Mutating a minibinder against an archaeal rubredoxin-like protein

The starting design is a helical minibinder of 86 residues that lays its first and third helices against a rubredoxin-like domain-containing protein from Archaea.

Starting design: QNLKDALEQLKDDYYDDLDEYKKKASKKKYKKYKKLRKKIYKLKIKIARKIFKNNPNMAFYQLFYILDYYSDKLEIIFEILFKKIQ

Target: MPLKIPESMDTCLYFTNRSVGEGQVMAWVYRKPCPQCKKATMGKPVVKGKVKSRATEYVCPVCGYTEQKTEHEESLNLEAQYTCPECGKQGESSAPYKRKKYKGVLSFVVECVHCQALIPVTKKLKKIKYTKKN

Co-folded model of the target and the binder:
Amino acid sequence: MPLKIPESMDTCLYFTNRSVGEGQVMAWVYRKPCPQCKKATMGKPVVKGKVKSRATEYVCPVCGYTEQKTEHEESLNLEAQYTCPECGKQGESSAPYKRKKYKGVLSFVVECVHCQALIPVTKKLKKIKYTKKN
Amino acid sequence: QNLKDALEQLKDDYYDDLDEYKKKASKKKYKKYKKLRKKIYKLKIKIARKIFKNNPNMAFYQLFYILDYYSDKLEIIFEILFKKIQ
């Protein structure tokens, strides 16, 4: 079965849809269900209706179960649907939501299932020569 | 709703980038970096609001494509400007 593309950001911690060289990548990370109560997904703390973006933890809004930010994020998978910039073929891949070194910079990447090229998916590496910008 | 999530992601990206740069830069360089990053961040917020308000029936993945397109252009501008103030 092909990967399920999110219908909205409500279910995602992360989403991007961008050109990469002559290809493109759409990538996302689903929110994880609370392992303790399973009644909600884990998210950053909300205080007085505002999300605390700088929090170092994720919490369940129903039962209060808490995980440290790095441990939570590295337990997640990044899923991607792409047109590979190297071979031009369409594919779907997943990878741990954990940074890897790519062309000298830490980035999120997925591997093309056809040619094994690394496809960058990161907010910090938009300046990599591999991708072209106008 | 999608706008709220897009703004939250932009905010997370902004702070994550600042925290990472702080680890490797002097306090003086970090101050200059943060100042310019804040201006770029505010522009990204304005662009997101305009894109989502002007296209209420567009699928969110198309809205993110447009947002990410302009975000990439702003990153190029940041690199040019930050290089000049060093």
């Amino acid at each position: 079965m092909p990967l399920k593309i999110p219908e909205s950001m409500d279910t995602c911690l992360y989403f991007t849809n961008r050109s990469v060289g002559e290809g493109q990548v759409m990538a996302w990370v689903y929110r994880k269900p609370c392992p303790q109560c399973k009644k909600a997904t884990m998210g950053k703390p909300v205080v007085k209706g505002k999300v605390k973006s700088r929090a170092t933890e994720y919490v369940c809004p129903v039962c209060g179960y808490t995980e440290q930010k790095t441990e939570h994020e590295e337990s997640l998978n990044l899923e991607a649907q792409y047109t590979c910039p190297e071979c031009g073929k369409q594919g779907e891949s997943s990878a741990p939501y954990k940074r890897k070194k790519y062309k000298g910079v830490l980035s999120f990447v997925v591997e093309c299932v056809h040619c094994q090229a690394l496809i960058p998916v990161t907010k910090k590496l938009k300046k990599i020569k591999y991708t072209k910008k106008n | 709703q999608n706008l709220k999530d897009a703004l939250e992601q932009l905010k997370d990206d902004y702070y994550d980038d600042l925290d990472e740069y702080k680890k490797k830069a002097s306090k003086k360089k970090y101050k200059k970096y943060k100042k310019l990053r804040k201006k770029i961040y505010k522009l990204k917020i304005k662009i997101a609001r305009k894109i989502f308000k002007n296209n209420p029936n567009m699928a969110f993945y198309q809205l993110f494509y447009i947002l990410d397109y302009y975000s990439d252009k702003l990153e190029i501008i940041f690199e040019i400007l930050f290089k000049k103030i060093q």

All structures and binding outcomes here are computational estimates, and none has been measured.

Binder helix 1 offers a run of acidic side chains, D13, D16, D17, D19 and E20, to the target's basic R54, K69, R99, K123 and K124. Helix 3 lies along the target strand that includes F15 through S19, covering it and the neighbouring M9 with the binder's F60, Y61, F64 and Y65. Each trial mutates the best design so far, called the incumbent, and is compared with it.

The first trial is Q9->W in helix 1. The glutamine rests on target Y14 and hydrogen-bonds to the backbone of F15. Predicted binding under Q9->W is impaired, so Q9 stays. The mutant cannot be placed reliably, but a bulky indole plausibly fails to reproduce the amide's bond to the strand.

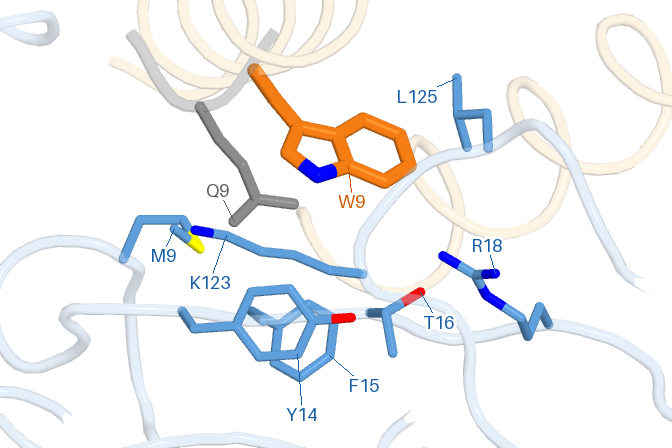
Q9->W near target Y14 and F15, with the old side chain in gray, the new one in orange and target residues in blue. These views use one predicted model apiece and draw its polar contacts as dashes; the description keeps to bonds found in a majority of the models.

Next comes D72->Q in helix 3, where the aspartate forms a salt bridge with target R18. The mutation is predicted to be favorable for binding and is carried forward. Q72 now lies against target L125, as do binder D68 and S71, and binder E79 pairs with target K126. Giving up one salt bridge seems to let the helix engage this target loop more broadly.

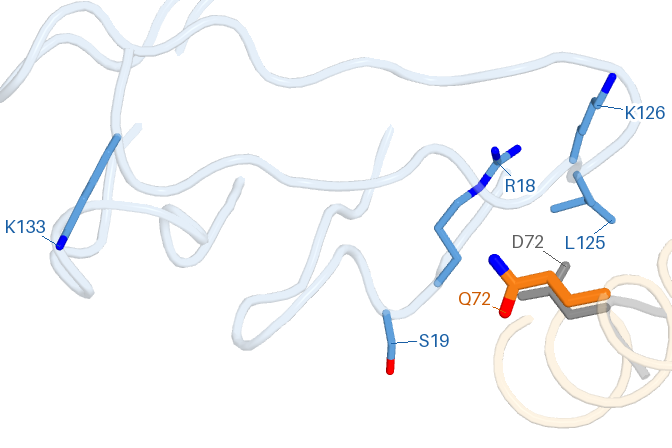
D72->Q with target R18, L125 and K126.

F60->W enlarges a helix 3 ring that sits against target P6, E7, S8 and F15. With tryptophan in place, the binder roughly matches the incumbent in predicted binding, and F60 is retained. W60 adds contact with target M9 and a hydrogen bond to the E7 backbone, but contacts with target L125 and K126 are lost farther along the helix. The gains and losses may cancel.

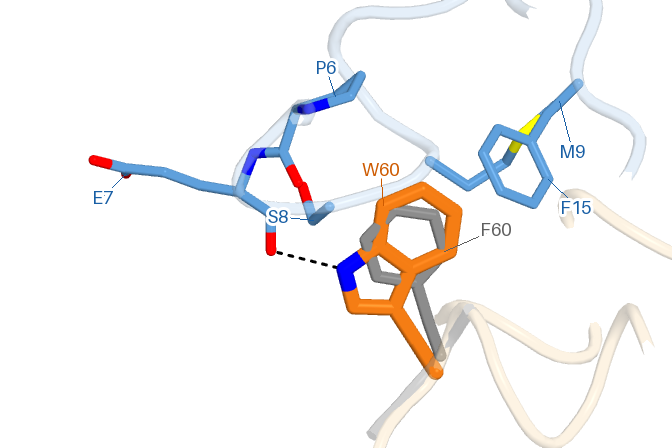
F60->W among target P6, E7, S8, M9 and F15.

F64->Y adds a hydroxyl to the helix 3 ring touching target M9 and F15. Modelled binding is impaired, and the mutation is dropped. Tyrosine keeps both neighbours, but binder D13 loses its salt bridge to target K123, and binder E75 and E79 stop packing against target K126. A polar group probably fits poorly in this greasy patch.

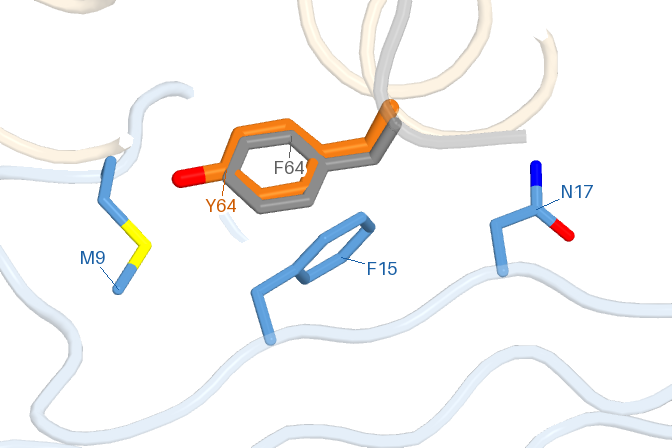
F64->Y beside target M9, F15 and N17.

R37->H and Y65->D come together. R37, in helix 2, lies near the like-charged target K124, while Y65, in helix 3, covers target N17 and R18 and hydrogen-bonds to S19. The pair is predicted to be strongly unfavorable for binding and is discarded. No dependable bound arrangement emerges. Losing the tyrosine's hold on the strand is a likely contributor, though the two effects cannot be separated.

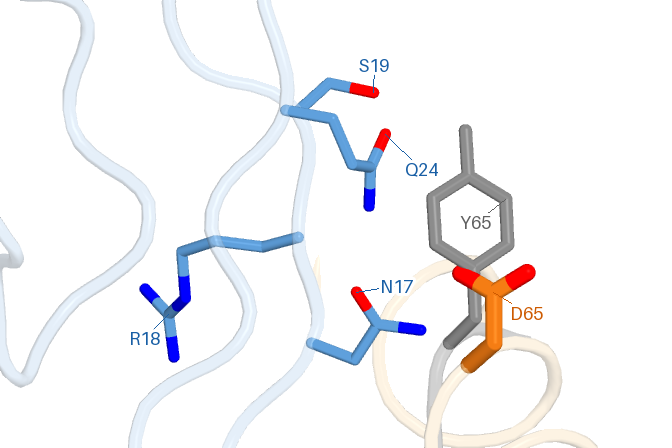
Y65->D with target N17, R18 and S19.

F60->V puts a small branched side chain where the ring meets target P6, E7, S8 and F15. With valine there, the binder is computed to fall far below the incumbent, which stands. V60 touches target S8, M9 and F15 but misses P6 and E7, and contacts with target R18 and K126 are lost elsewhere. Since tryptophan is tolerated, this position appears to need enough bulk to reach across the loop.

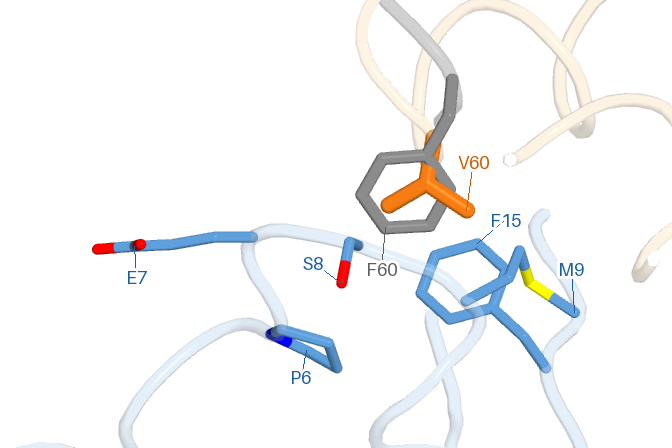
F60->V among target P6, E7, S8, M9 and F15.

Y65->G removes the side chain that contacts target N17, R18 and S19. Expected binding is impaired, so Y65 remains. Glycine only grazes N17, and the salt bridges from binder D13 and E79 disappear. The lost surface is the simplest explanation, and glycine's flexibility may also weaken the helix.

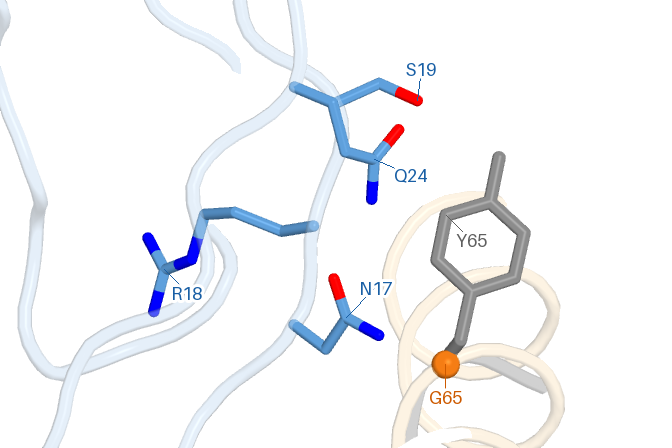
Y65->G with target N17, R18 and S19.

The next trial combines that same Y65->G with D16->E, lengthening a helix 1 aspartate that bridges target K69 and K123. The combination is very unfavorable for predicted binding and is not kept. E16 holds K123 but loses K69, and G65 again hardly reaches the target. The drop exceeds that of Y65->G alone, suggesting that the longer acid carries its own cost in this setting.

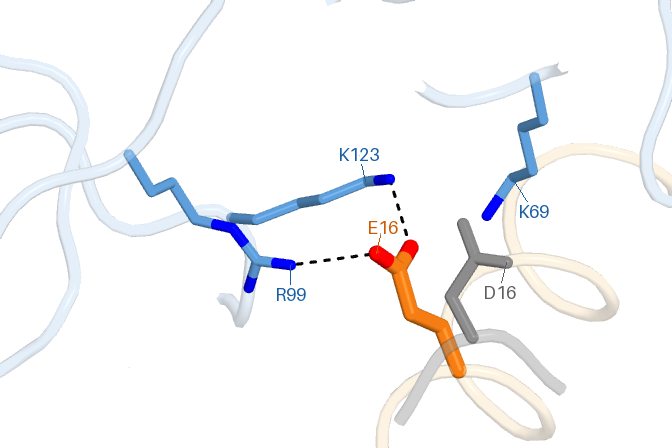
D16->E with target K69, R99 and K123.

E8->K reverses the charge of a helix 1 residue leaning on target V51. With lysine in place, the modelled binder is about level with the incumbent, and E8 stays. K8 still touches V51 and comes near the positive target R31. Charge seems to matter little at this spot.

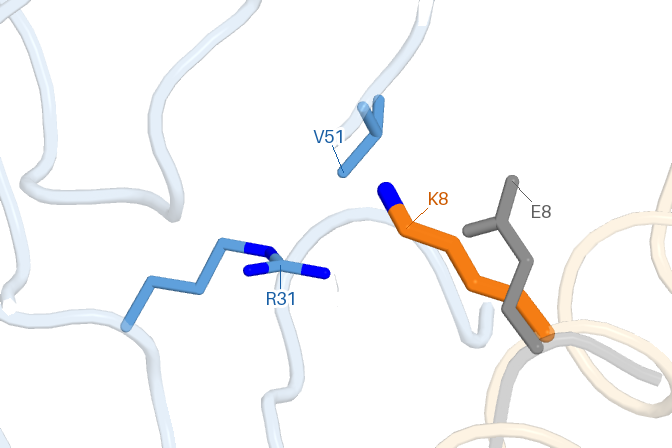
E8->K near target R31 and V51.

Y33->W is paired with E79->D. Y33, in helix 2, only brushes target K124, while E79, in helix 3, lies against target K126 and forms a salt bridge with it. Predicted binding is preserved, and the incumbent is unchanged. W33 makes no lasting contact and D79 keeps the bridge, which probably explains why little changes.

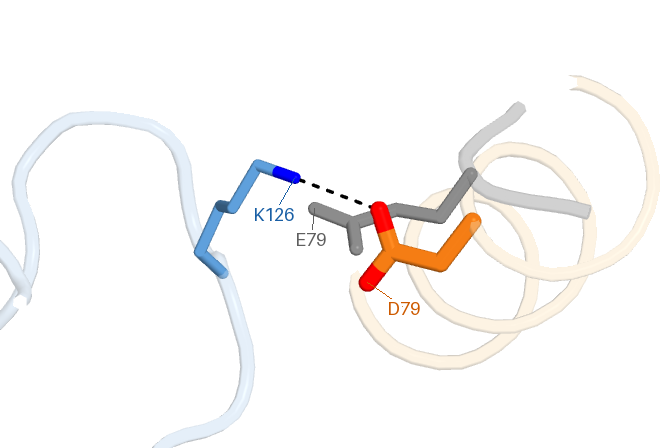
E79->D beside target K126.

E20->A and F64->Y follow, altering the helix 1 partner of target R99 and the ring on target M9 and F15. Together they are computed to be highly unfavorable for binding, and both are dropped. The complex is too uncertain to read contacts from. Because the result is poorer than with F64->Y alone, the bridge to R99 probably helps hold the binder in place.

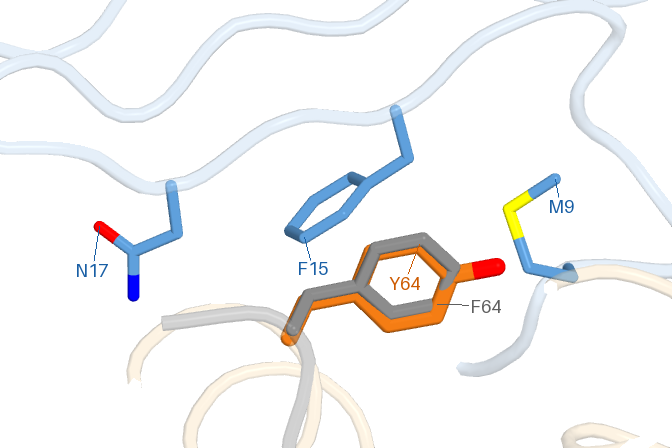
F64->Y with target M9, F15 and N17.

D16->E returns alongside E79->V. The original acids pair with target K69 and K123, and with K126, respectively. With both mutations, the binder is predicted to underperform the incumbent, so neither is kept. E16 trades K69 for target R99 while retaining K123, and V79 has no steady partner. Either the rearranged pairing or the lost K126 bridge could be responsible.

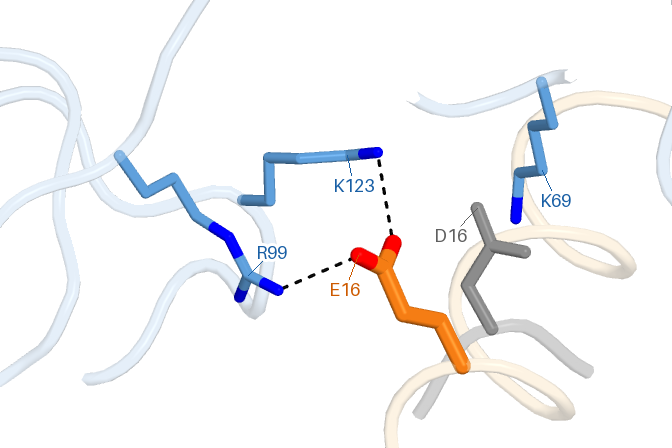
D16->E among target K69, R99 and K123.

E75->V replaces a helix 3 glutamate resting against target K126. Computed binding is impaired, and E75 remains. Valine still touches K126, so the contacts do not explain the loss. One possibility is that a negative charge helps near this lysine-rich loop even without a direct salt bridge.

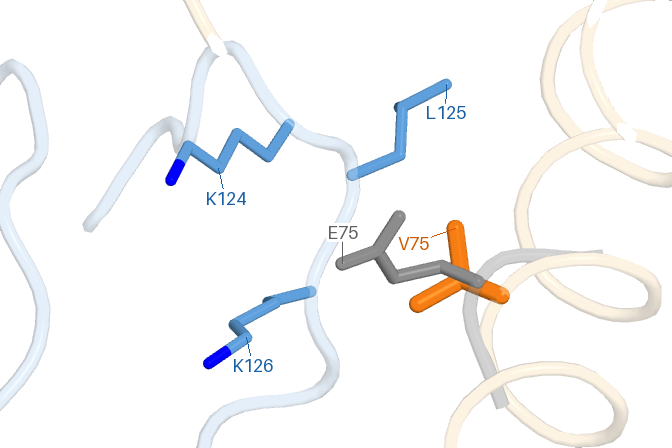
E75->V with target K124, L125 and K126.

D5->Y changes a helix 1 aspartate that, in the incumbent, touches target M9 and hydrogen-bonds to the backbone of D10. It is favorable for predicted binding and joins Q72 in the new incumbent. Y5 lies against both M9 and D10. The ring likely offers more packing surface while removing a negative charge from beside an acidic target residue.

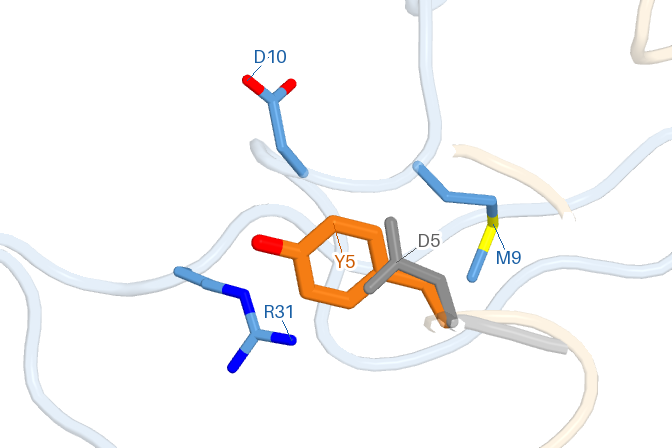
D5->Y near target M9, D10 and R31.

Q72->Y puts a ring where the glutamine meets target L125. With Y72, the binder is expected to do far worse than the incumbent, so Q72 stays. The tyrosine contacts target K127 instead, and binder S71 also leaves L125. Like the original aspartate, it lacks the L125 contact, suggesting that a moderately sized neutral residue seats this part of the helix best.

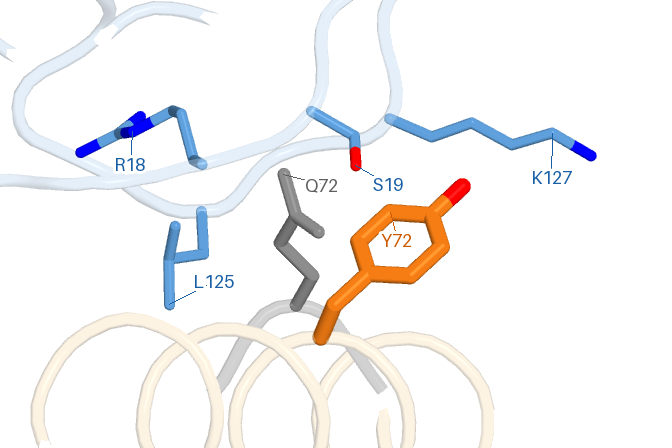
Q72->Y with target R18, L125 and K127.

F64->I and I76->N are made together in helix 3. F64 sits on target M9 and F15, whereas I76 has no consistent target contact. Predicted binding under the pair is improved, and both are kept. I64 retains M9 and F15 and adds target T16, while N76 just reaches target K127. Binder N2 gains packing on M9, although binder S71 loses L125. A compact nonpolar residue may suit the patch at 64, but neither mutation can be credited alone.

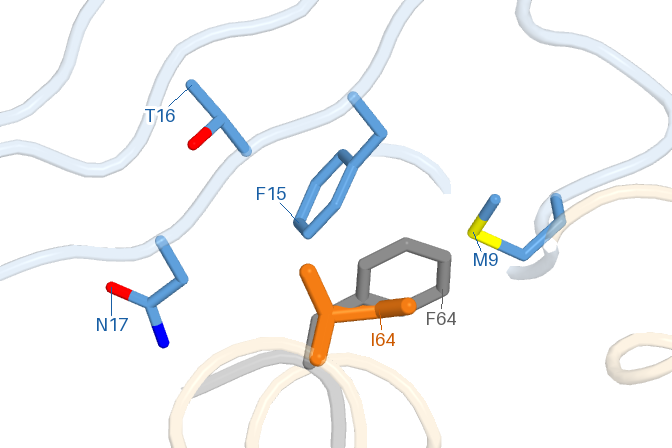
F64->I with target M9, F15 and T16.

The best design therefore carries D5->Y, F64->I, D72->Q and I76->N. Its interface is confidently modelled, and it is predicted to bind far better than the start.

Final design: QNLKYALEQLKDDYYDDLDEYKKKASKKKYKKYKKLRKKIYKLKIKIARKIFKNNPNMAFYQLIYILDYYSQKLENIFEILFKKIQ

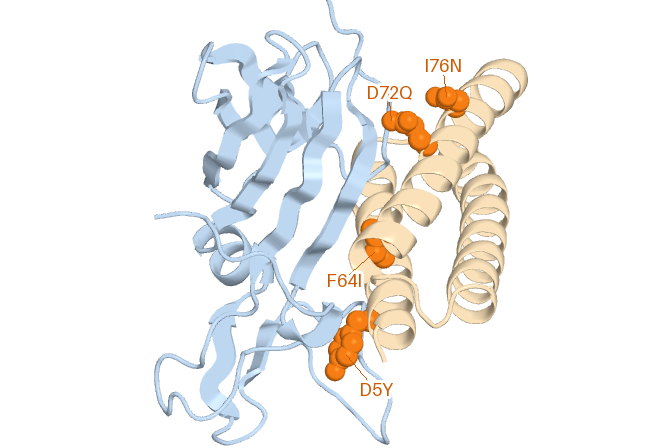
The final complex, with the target in pale blue, the binder in pale orange and side chains that differ from the start as orange spheres.

Against this target, the predictions favor a nonpolar core over target M9 and F15, flanked by acids facing the basic loops. On the binder, that means a large aromatic at 60, a fully nonpolar residue at 64, and tyrosines at 5 and 65. Binder Q9, Y61 and D68 hydrogen-bond to the target strand, though only Q9 is tested. Glutamine is the best residue tried at 72, even though its L125 contact does not persist in the final model. The predictions also favor keeping binder D16, E20 and E75 and an acid at 79, with the evidence for all but E75 coming from paired mutations. They disfavor tryptophan at 9, valine at 60, tyrosine at 64 or 72, and stripping the side chain from 65.